A tryptophan on a helix is the landmark of this site: a broad, greasy surface with acidic side chains close by. A good binder has to satisfy both. The target is a RusA family crossover junction endodeoxyribonuclease from a bacterium, one of the enzymes that cut branched DNA; the chain shown may be a single domain of it. The binder is a nanobody. Residues are numbered sequentially along each chain, not by an antibody scheme.

Target sequence: MSKQIKLIIPMRVFPKPRPRQGKYGNFYTPRDEREDNLEGYFWQFCTENKLKLIDYCINLQCKFYVKGKAGMDLDNAAKSIWDCGKGILWKNDNQIKKSSEEFIEYSEKDKIEIIIKEIADAKNKIR
Starting binder: DVQLVESGGGLVQPGGSLRLSCAASESISGMRLMAWYRQGPGEQRELVAVIFLDGITFYADSVKGRFTISRDNAKNMVYLLMSNLRPEDTAVYYCNRGKKRPWGQGTQVTVSS

This is the structural model for those sequences.
């Protein structure tokens, strides 16, 4: 079986919403409709392709195609993918053993390309 | 956050029909997915049906051909039409706009055997 999954999402990547400090030091993270939208695309892909939640180790490769300049830090954009993919594409972020991310600026259209490859992993039970 | 209130449950005989409703406190027209889940006694919550903003639907195999999900974005409503109900459809039914969002109280559907 091929252990490569490719998603093309017609959406501009966005930075992970930052926690905001409220009065007296409490923190909260505002709800972001872009997160809802991205999670919806992930869920639709899984549903249409009958993909089960990935429970093996993966190499996560992202290309963020953007019109003009990205205007955000690459690590913050990648964080949105990790956070939105958790629980929809893979079970837990500790499955991501290798990752790569890049902006492709001045693209004709905004899109997010995600390639997930299985990492051939040693069996967990080496005694 | 958006509140989702489920209604329309009740007691029904096998083979019967029910229509569940999900009322949203805010516009759903920008929400890419809306879904129905159910949780039977002592069971984990399971996905029943999904409707995406572009109209594509998905159904769990156990309900295919019997249940229909629909959405009315103008009224901020999501529906689950359940036909040919079976005792194993007995559960609390929940509407949600994403699995990472808070759950409402749900609506009980009981199919007597």
């Amino acid at each position: 079986m091929s252990k490569q999954i490719k998603l093309i999402i017609p959406m501009r990547v966005f930075p992970k919403p930052r926690p905001r400090q409220g009065k007296y030091g409490n923190f909260y993270t505002p709800r972001d409709e872009r997160e809802d939208n991205l999670e919806g695309y992930f869920w639709q892909f899984c549903t249409e392709n009958k993909l089960k939640l990935i429970d093996y180790c993966i190499n996560l490769q992202c290309k963020f195609y953007v019109k003009g300049k990205a205007g955000m830090d690459l690590d913050n954009a990648a964080k949105s993918i990790w956070d939105c993919g958790k629980g929809i594409l893979w079970k837990n972020d500790n499955q991501i053993k290798k990752s790569s991310e890049e902006f492709i600026e001045y693209s004709e259209k905004d899109k997010i390309e995600i390639i997930i490859k299985e990492i051939a992993d040693a069996k967990n039970k080496i005694r | 956050d958006v509140q989702l209130v489920e209604s329309g449950g009740g007691l029904v005989q096998p083979g019967g029909s029910l229509r569940l409703s999900c009322a949203a406190s805010e516009s759903i027209s920008g929400m890419r997915l809306m879904a129905w889940y159910r949780q039977g006694p002592g069971e984990q919550r399971e996905l029943v049906a999904v409707i995406f903003l572009d109209g594509i639907t998905f159904y769990a195999d156990s309900v295919k051909g019997r249940f229909t999900i629909s959405r009315d974005n103008a009224k901020n409503m999501v529906y689950l039409l359940m036909s040919n109900l079976r005792p194993e459809d007995t559960a609390v039914y929940y509407c949600n706009r994403g699995k990472k969002r808070p759950w409402g109280q749900g609506t009980q559907v009981t199919v007597s055997s």

Everything here is computed, structures and outcomes alike: a prediction model judges each interface, and no assay has tested one.

The landmark is the target's W43. In the starting complex the binder's L33, Y37, L47 and V50 all pack on it. The acids are the target's E35, D36 and E39 on the helices, with D83 on another helical stretch, and the target's R31 sits among them as a positive exception. Each design below changes two binder residues of the parent, the best design so far. Try to guess each outcome before reading it.

## Design 1: F52→L and R101→G

The start is the first parent. Its F52, in CDR2, packs on the target's Q44. Its R101, in CDR3, forms a salt bridge with the target's D36 but also lies near R31, a like charge. Checked in silico, the pair looks like a binder upgrade, and both mutations carry forward. L52 still packs on Q44, the backbone of G101 hydrogen-bonds R31, and the whole binder shifts on the target. Relief of the repulsion from R31 may contribute, though a salt bridge is lost with it.

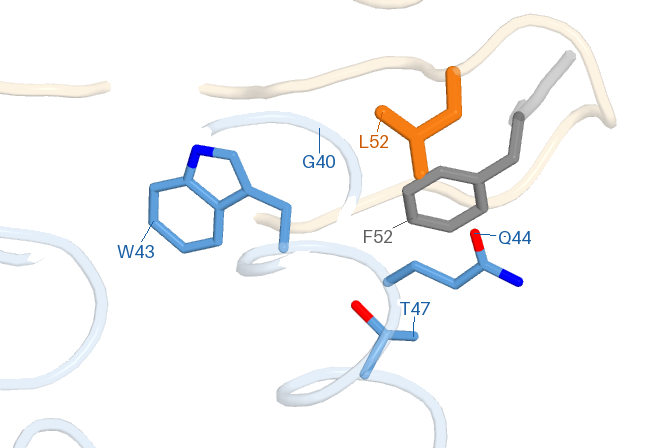
Close-up of F52→L near the target's G40, W43, Q44 and T47, with the old side chain gray, the new one orange and the target's residues blue. Here and below, any dashes link polar atoms that lie close in one sampled model; the discussion ignores those that don't recur across predictions.

## Design 2: L33→Y and K100→R

In the parent, L33 of CDR1 packs on the target's E39, G40 and W43, while K100 of CDR3 forms salt bridges with E35 and D83. The complex formed by the target and the binder bearing both mutations is likely much tighter than with the parent, so both are kept. Y33 holds all three packing contacts and adds a hydrogen bond to E39. R100 now pairs with E35 and E39. A plausible reason is that tyrosine offers the site an aromatic ring and a polar group at once.

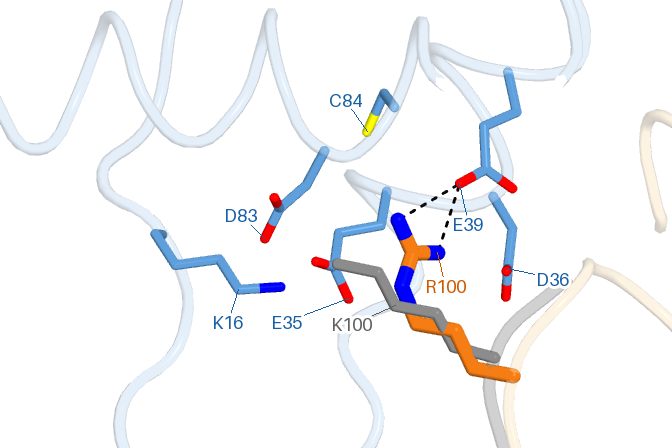
Close-up of K100→R near the target's K16, E35, D36, E39, D83 and C84.

## Design 3: R32→Q and V50→F

R32, in CDR1, packs on the target's N37, G40 and Y41 and hydrogen-bonds Y41. V50, in CDR2, packs on W43. Together the mutations likely make the binder, relative to the parent, a far looser one, and the parent stays. The model can no longer settle how the two proteins fit, so there are no new contacts to read. Glutamine's missing charge and phenylalanine's extra bulk are both possible causes.

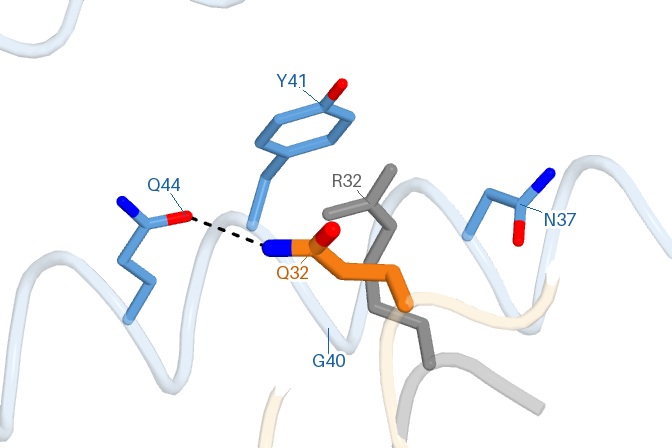
Close-up of R32→Q near the target's N37, G40, Y41 and Q44.

## Design 4: D54→N and G98→F

Both parent residues touch the target only lightly: D54 of CDR2 grazes Q44, and G98 of CDR3 brushes R31, D36 and E39. Carrying both mutations, the binder forms a predicted interaction with the target that is far weaker than the parent's. The parent is unchanged. No reliable arrangement emerges for either new side chain. Phenylalanine may simply be too large where glycine sits so close to the target.

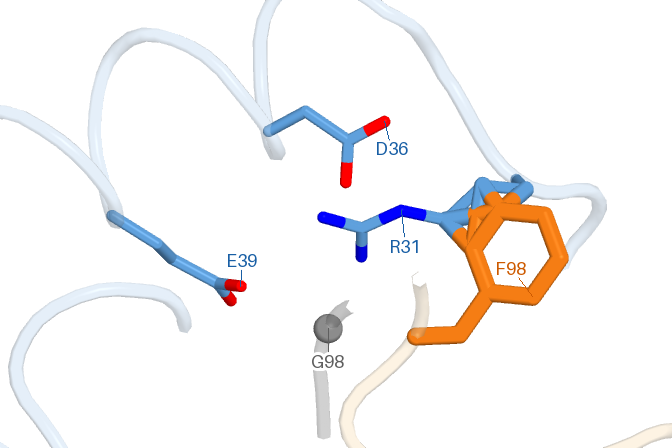
Close-up of G98→F near the target's R31, D36 and E39.

## Design 5: I56→L and K99→D

I56, in CDR2, packs on the target's T47. K99, in CDR3, is busier: it packs on E39 and C84, forms a salt bridge with E39, and its side chain hydrogen-bonds the backbone of D83, C84 and K86. Checked in silico, this pair looks like a severe binder downgrade, and the parent stands. L56 still packs on T47, but D99 holds no lasting contact. The likely reason is charge: an aspartate facing E39 puts negative against negative.

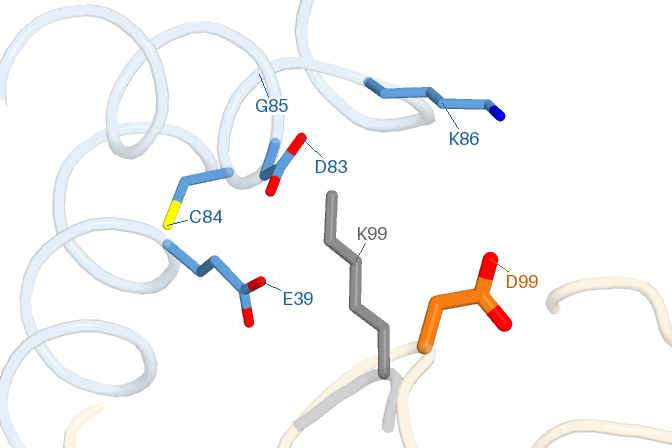
Close-up of K99→D near the target's E39, D83, C84, G85 and K86.

## Design 6: Y33→W and D54→S

The parent's Y33 hydrogen-bonds the target's E39 and packs on E39, G40 and W43; D54 only skims Q44. The complex with the binder bearing both mutations is likely looser than with the parent, which is retained. W33 still packs on E39 and W43, but the hydrogen bond is gone, and S54 finds no stable partner. Tryptophan seems to supply the aromatic surface here without the polar link to E39.

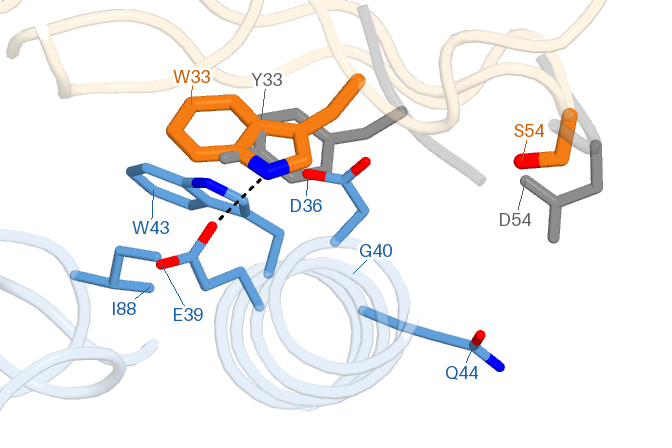
Close-up of Y33→W and D54→S near the target's D36, E39, G40, W43, Q44 and I88.

## Design 7: Y33→L and R97→Q

Y33 has the contacts just described. R97, in CDR3, forms salt bridges with the target's E33 and D36 and packs on R31 despite the like charge. The two mutations likely make the binder, relative to the parent, a much looser one, so neither is kept. L33 still packs on E39 and W43, and Q97 packs on R31 and hydrogen-bonds it. What disappears is every polar link from these two positions to the acids, which probably matters.

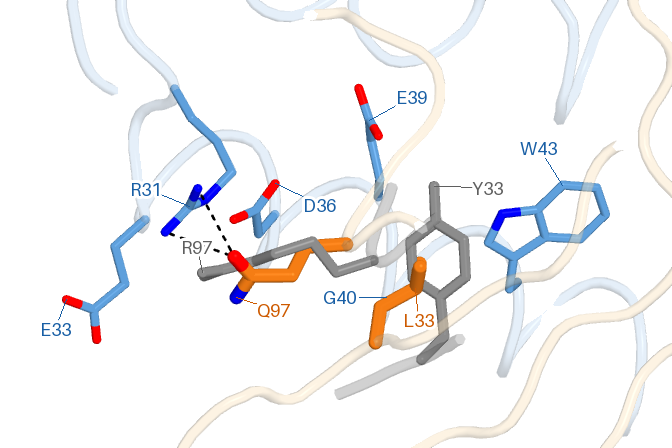
Close-up of Y33→L and R97→Q near the target's R31, E33, D36, E39, G40 and W43.

## Design 8: L52→S and R97→N

In the parent, L52 packs on the target's W43 and Q44, and R97 pairs with E33 and D36. With both mutations, the binder's predicted interaction with the target is far weaker than the parent's, and the parent remains. The predicted fit dissolves into uncertainty. Serine offers little greasy surface and asparagine carries no charge, so either change could be responsible.

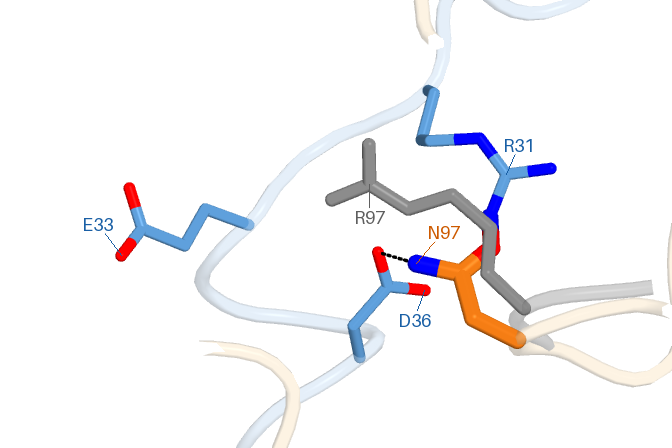
Close-up of R97→N near the target's R31, E33 and D36.

## Design 9: Y33→F and L52→Y

Y33→F removes only a hydroxyl, the group behind the hydrogen bond to the target's E39. L52→Y puts a larger, more polar side chain where leucine packs on W43 and Q44. Checked in silico, the pair looks like a large binder downgrade; the parent holds. The model offers no trustworthy placement, so the contacts cannot say which mutation does the harm. The lost hydroxyl and the added bulk are both suspects.

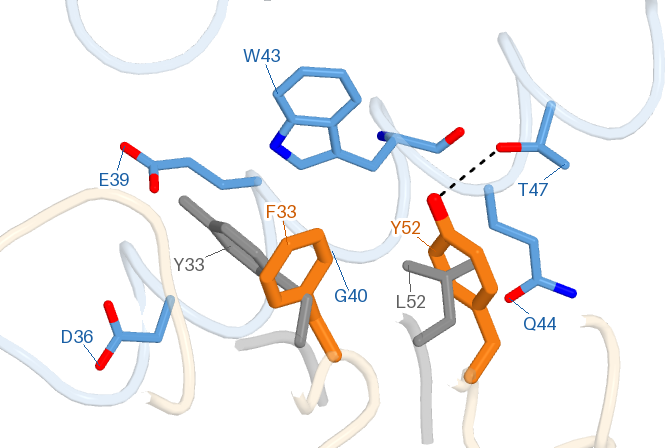
Close-up of Y33→F and L52→Y near the target's D36, E39, G40, W43, Q44 and T47.

## Design 10: K99→W and R100→K

The parent's K99 pairs with the target's E39 and hydrogen-bonds the backbone of D83, C84 and K86. R100 forms salt bridges with E35 and E39. The complex with this binder is likely far looser than with the parent, so the parent carries on. Again the docking is too uncertain to interpret. R100→K preserves the positive charge, so the charge lost at K99 is the more natural suspect.

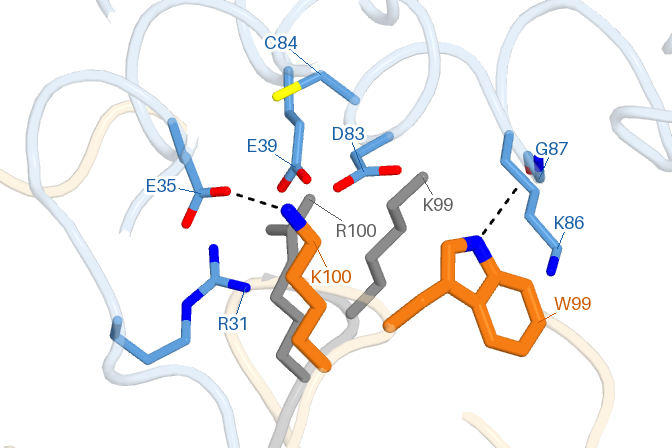
Close-up of K99→W and R100→K near the target's R31, E35, E39, D83, C84, K86 and G87.

## Design 11: L52→F and F58→Y

L52 packs on the target's W43 and Q44; F58, also in CDR2, packs on W43. The first mutation restores the starting residue, now in a changed setting, and the second adds a hydroxyl. Together they likely make the binder, relative to the parent, a far looser one, and both are dropped. With no dependable pose to examine, the contacts leave this result unexplained.

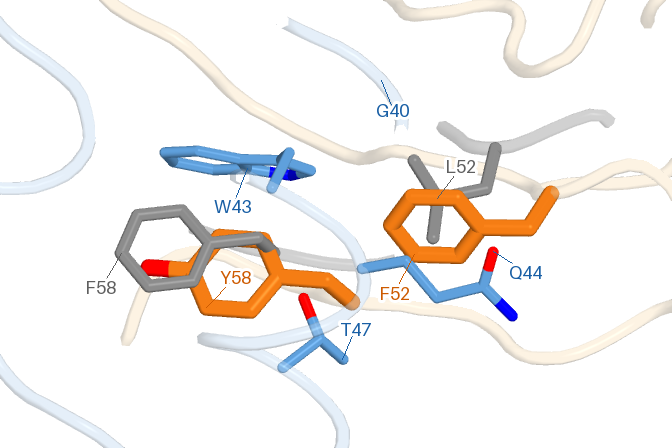
Close-up of L52→F and F58→Y near the target's G40, W43, Q44 and T47.

## Design 12: R32→F and Y33→F

Two neighbors in CDR1 become phenylalanine. R32 had packed on the target's N37, G40 and Y41 and hydrogen-bonded Y41, while Y33 had held E39 and W43. Carrying both mutations, the binder forms a predicted interaction much weaker than the parent's, which stays in place. The model does not commit to a binding arrangement. A likely factor is that the pair gives up a charge and a hydroxyl beside a polar, acidic helix.

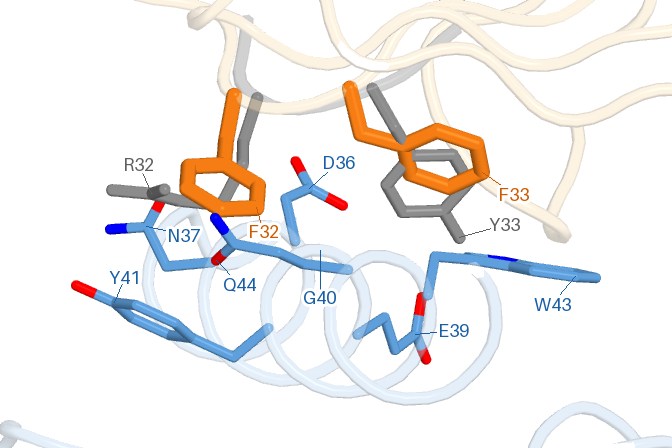
Close-up of R32→F and Y33→F near the target's D36, N37, E39, G40, Y41, W43 and Q44.

## Design 13: Y33→N and G98→S

Y33 again starts with its hydrogen bond to the target's E39 and its packing on W43; G98 lightly touches R31, D36 and E39. Checked in silico, the pair looks like a binder downgrade, and the parent is kept. N33 hydrogen-bonds the backbone of D36 but no longer packs on W43. S98 still brushes D36 and E39. Asparagine is polar but has no aromatic ring to lay against the tryptophan, a probable part of the loss.

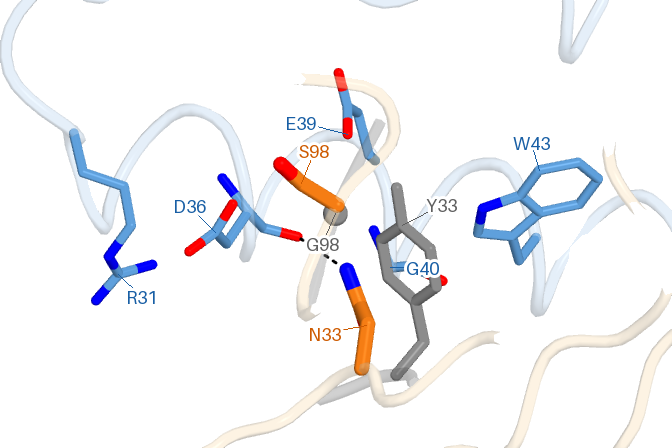
Close-up of Y33→N and G98→S near the target's R31, D36, E39, G40 and W43.

## Design 14: R32→K and R100→G

R32 packs on the target's N37, G40 and Y41 and hydrogen-bonds Y41; R100 bridges E35 and E39. The complex with both mutations is likely far looser than with the parent, which survives. K32 still packs on G40 and Y41 but loses the hydrogen bond. G100 keeps only a backbone hydrogen bond to R31. Glycine has no charge to offer the two glutamates, which plausibly costs a good deal.

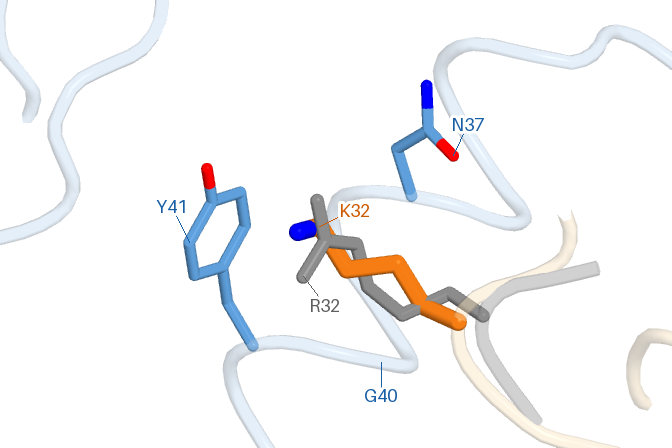
Close-up of R32→K near the target's N37, G40 and Y41.

## Design 15: R32→Y and Y33→M

Here CDR1 trades an arginine for a tyrosine and a tyrosine for a methionine. The parent's pair hydrogen-bonds the target's Y41 and E39. The mutations likely make the binder, relative to the parent, a much looser one, so they are set aside. Y32 keeps its packing and hydrogen-bonds Q44 instead, while M33 packs as before without the bond to E39. Packing alone apparently does not compensate for the lost charge and polar link.

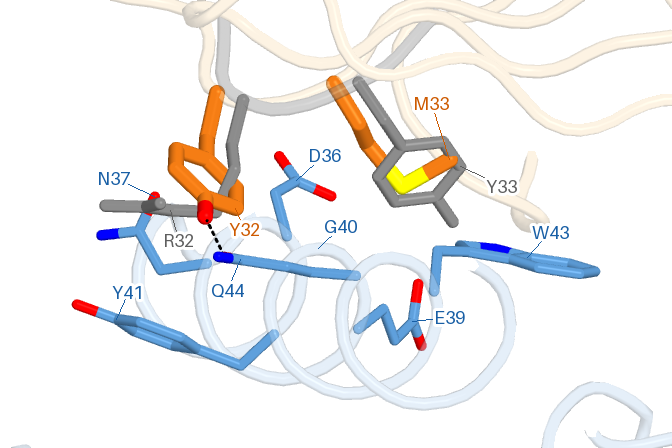
Close-up of R32→Y and Y33→M near the target's D36, N37, E39, G40, Y41, W43 and Q44.

## Design 16: L53→N and F58→Y

L53, in CDR2, has no lasting contact with the target, and F58 packs on W43. Carrying both mutations, the binder forms a predicted interaction stronger than the parent's, and it becomes the new parent. N53 still touches nothing firmly. Y58 packs on W43 and C46, and its side chain hydrogen-bonds the backbone of L51. R32 now hydrogen-bonds N37 rather than Y41. The new hydroxyl probably helps by adding a polar contact while the ring stays on W43.

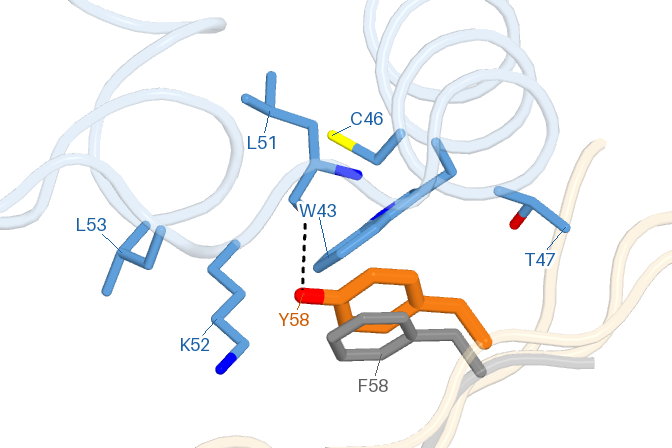
Close-up of F58→Y near the target's W43, C46, T47, L51, K52 and L53.

## Design 17: Y33→F and L52→I

In the new parent, Y33 hydrogen-bonds the target's E39 and packs on E39 and W43, and L52 packs on Q44. Checked in silico, the pair looks like a steep binder downgrade; the parent stays. F33 packs on G40 and W43 but loses E39, while I52 packs on both W43 and Q44. R32 also lets go of D36 and N37. The missing hydroxyl is a reasonable suspect.

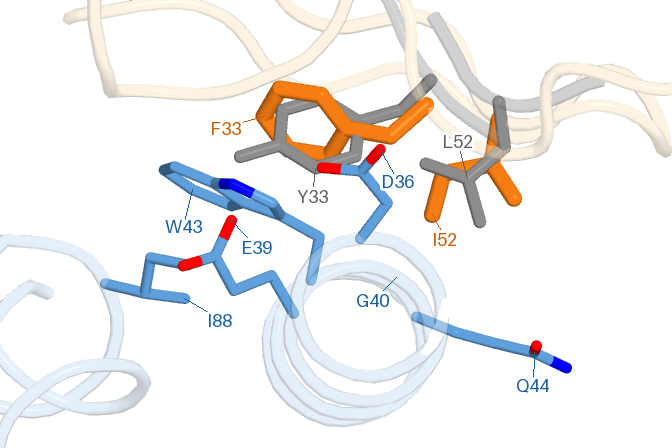
Close-up of Y33→F and L52→I near the target's D36, E39, G40, W43, Q44 and I88.

## Design 18: V50→I and R97→F

V50 packs on the target's W43, and R97 packs on R31. The complex with both mutations is likely far looser than with the parent, which is kept. Yet I50 still packs on W43 and F97 still packs on R31. Elsewhere, R32 loses D36 and the backbone of T57 loses its hydrogen bond to T47. These modest changes do not really explain so large a drop.

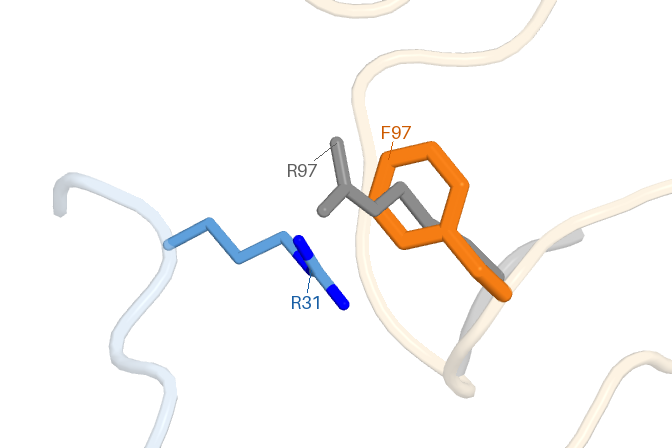
Close-up of R97→F near the target's R31.

## Design 19: Y33→M and R100→H

Y33 holds the target's E39 and W43, and R100 now forms salt bridges with E35, E39 and D83. The mutations likely make the binder, relative to the parent, a far looser one, and they are not adopted. M33 packs well but has no hydrogen bond. H100 packs on E35 and hydrogen-bonds E39, with all three salt bridges gone. Weaker charge pairing with the acids is a likely contributor.

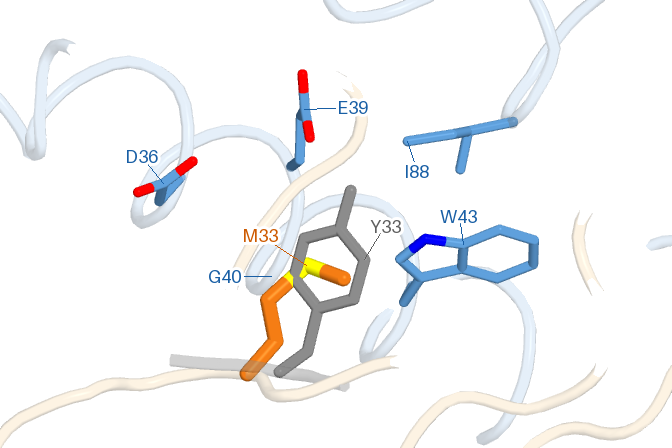
Close-up of Y33→M near the target's D36, E39, G40, W43 and I88.

## The final design

The best design is the sixteenth. It differs from the start by F52→L, R101→G, L33→Y, K100→R, L53→N and F58→Y, and is predicted to bind far more tightly than the start.

Final binder: DVQLVESGGGLVQPGGSLRLSCAASESISGMRYMAWYRQGPGEQRELVAVILNDGITYYADSVKGRFTISRDNAKNMVYLLMSNLRPEDTAVYYCNRGKRGPWGQGTQVTVSS

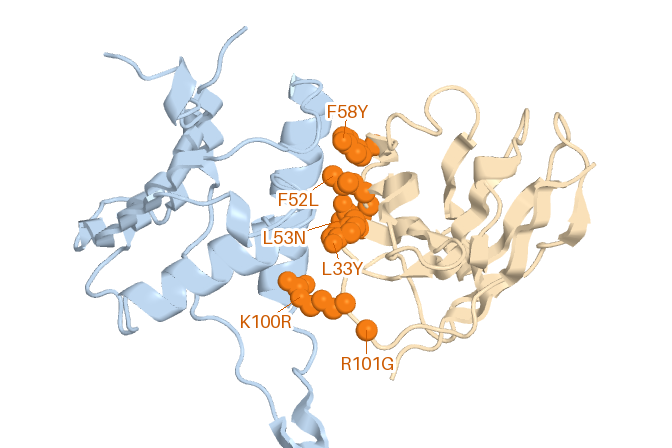
The whole final complex, with the target pale blue, the binder pale orange, and the side chains that differ from the start shown as orange spheres.

## What this target wants from a binder

The predictions favor a binder that covers the target's W43 and answers its acids at the same time. Position 33 does both. Tyrosine there packs on W43 and hydrogen-bonds E39, and every design replacing it with W, L, F, N or M fares worse, though always with a second mutation alongside.

Around it, L47 and V50 pack on W43, and Y58 adds a ring with a hydroxyl. F58→Y appears in one losing pair and one winning pair, so its partner matters. At position 52 the predictions favor leucine: designs with S, Y, F or I there all do worse, again never tested alone.

Positive charge belongs at K99 and R100, facing E35, E39 and D83. Avoid an acid or a bulky aromatic at 99, and glycine or histidine at 100. Arginine also looks preferable at 32 and 97, although the contacts at 97 explain this less well. More charge is not always better: losing R101, near the target's R31, accompanies a gain. Finally, keep G98 small, since both substitutions there come with losses. Each of these lessons rests on paired mutations, so single changes are the natural next test.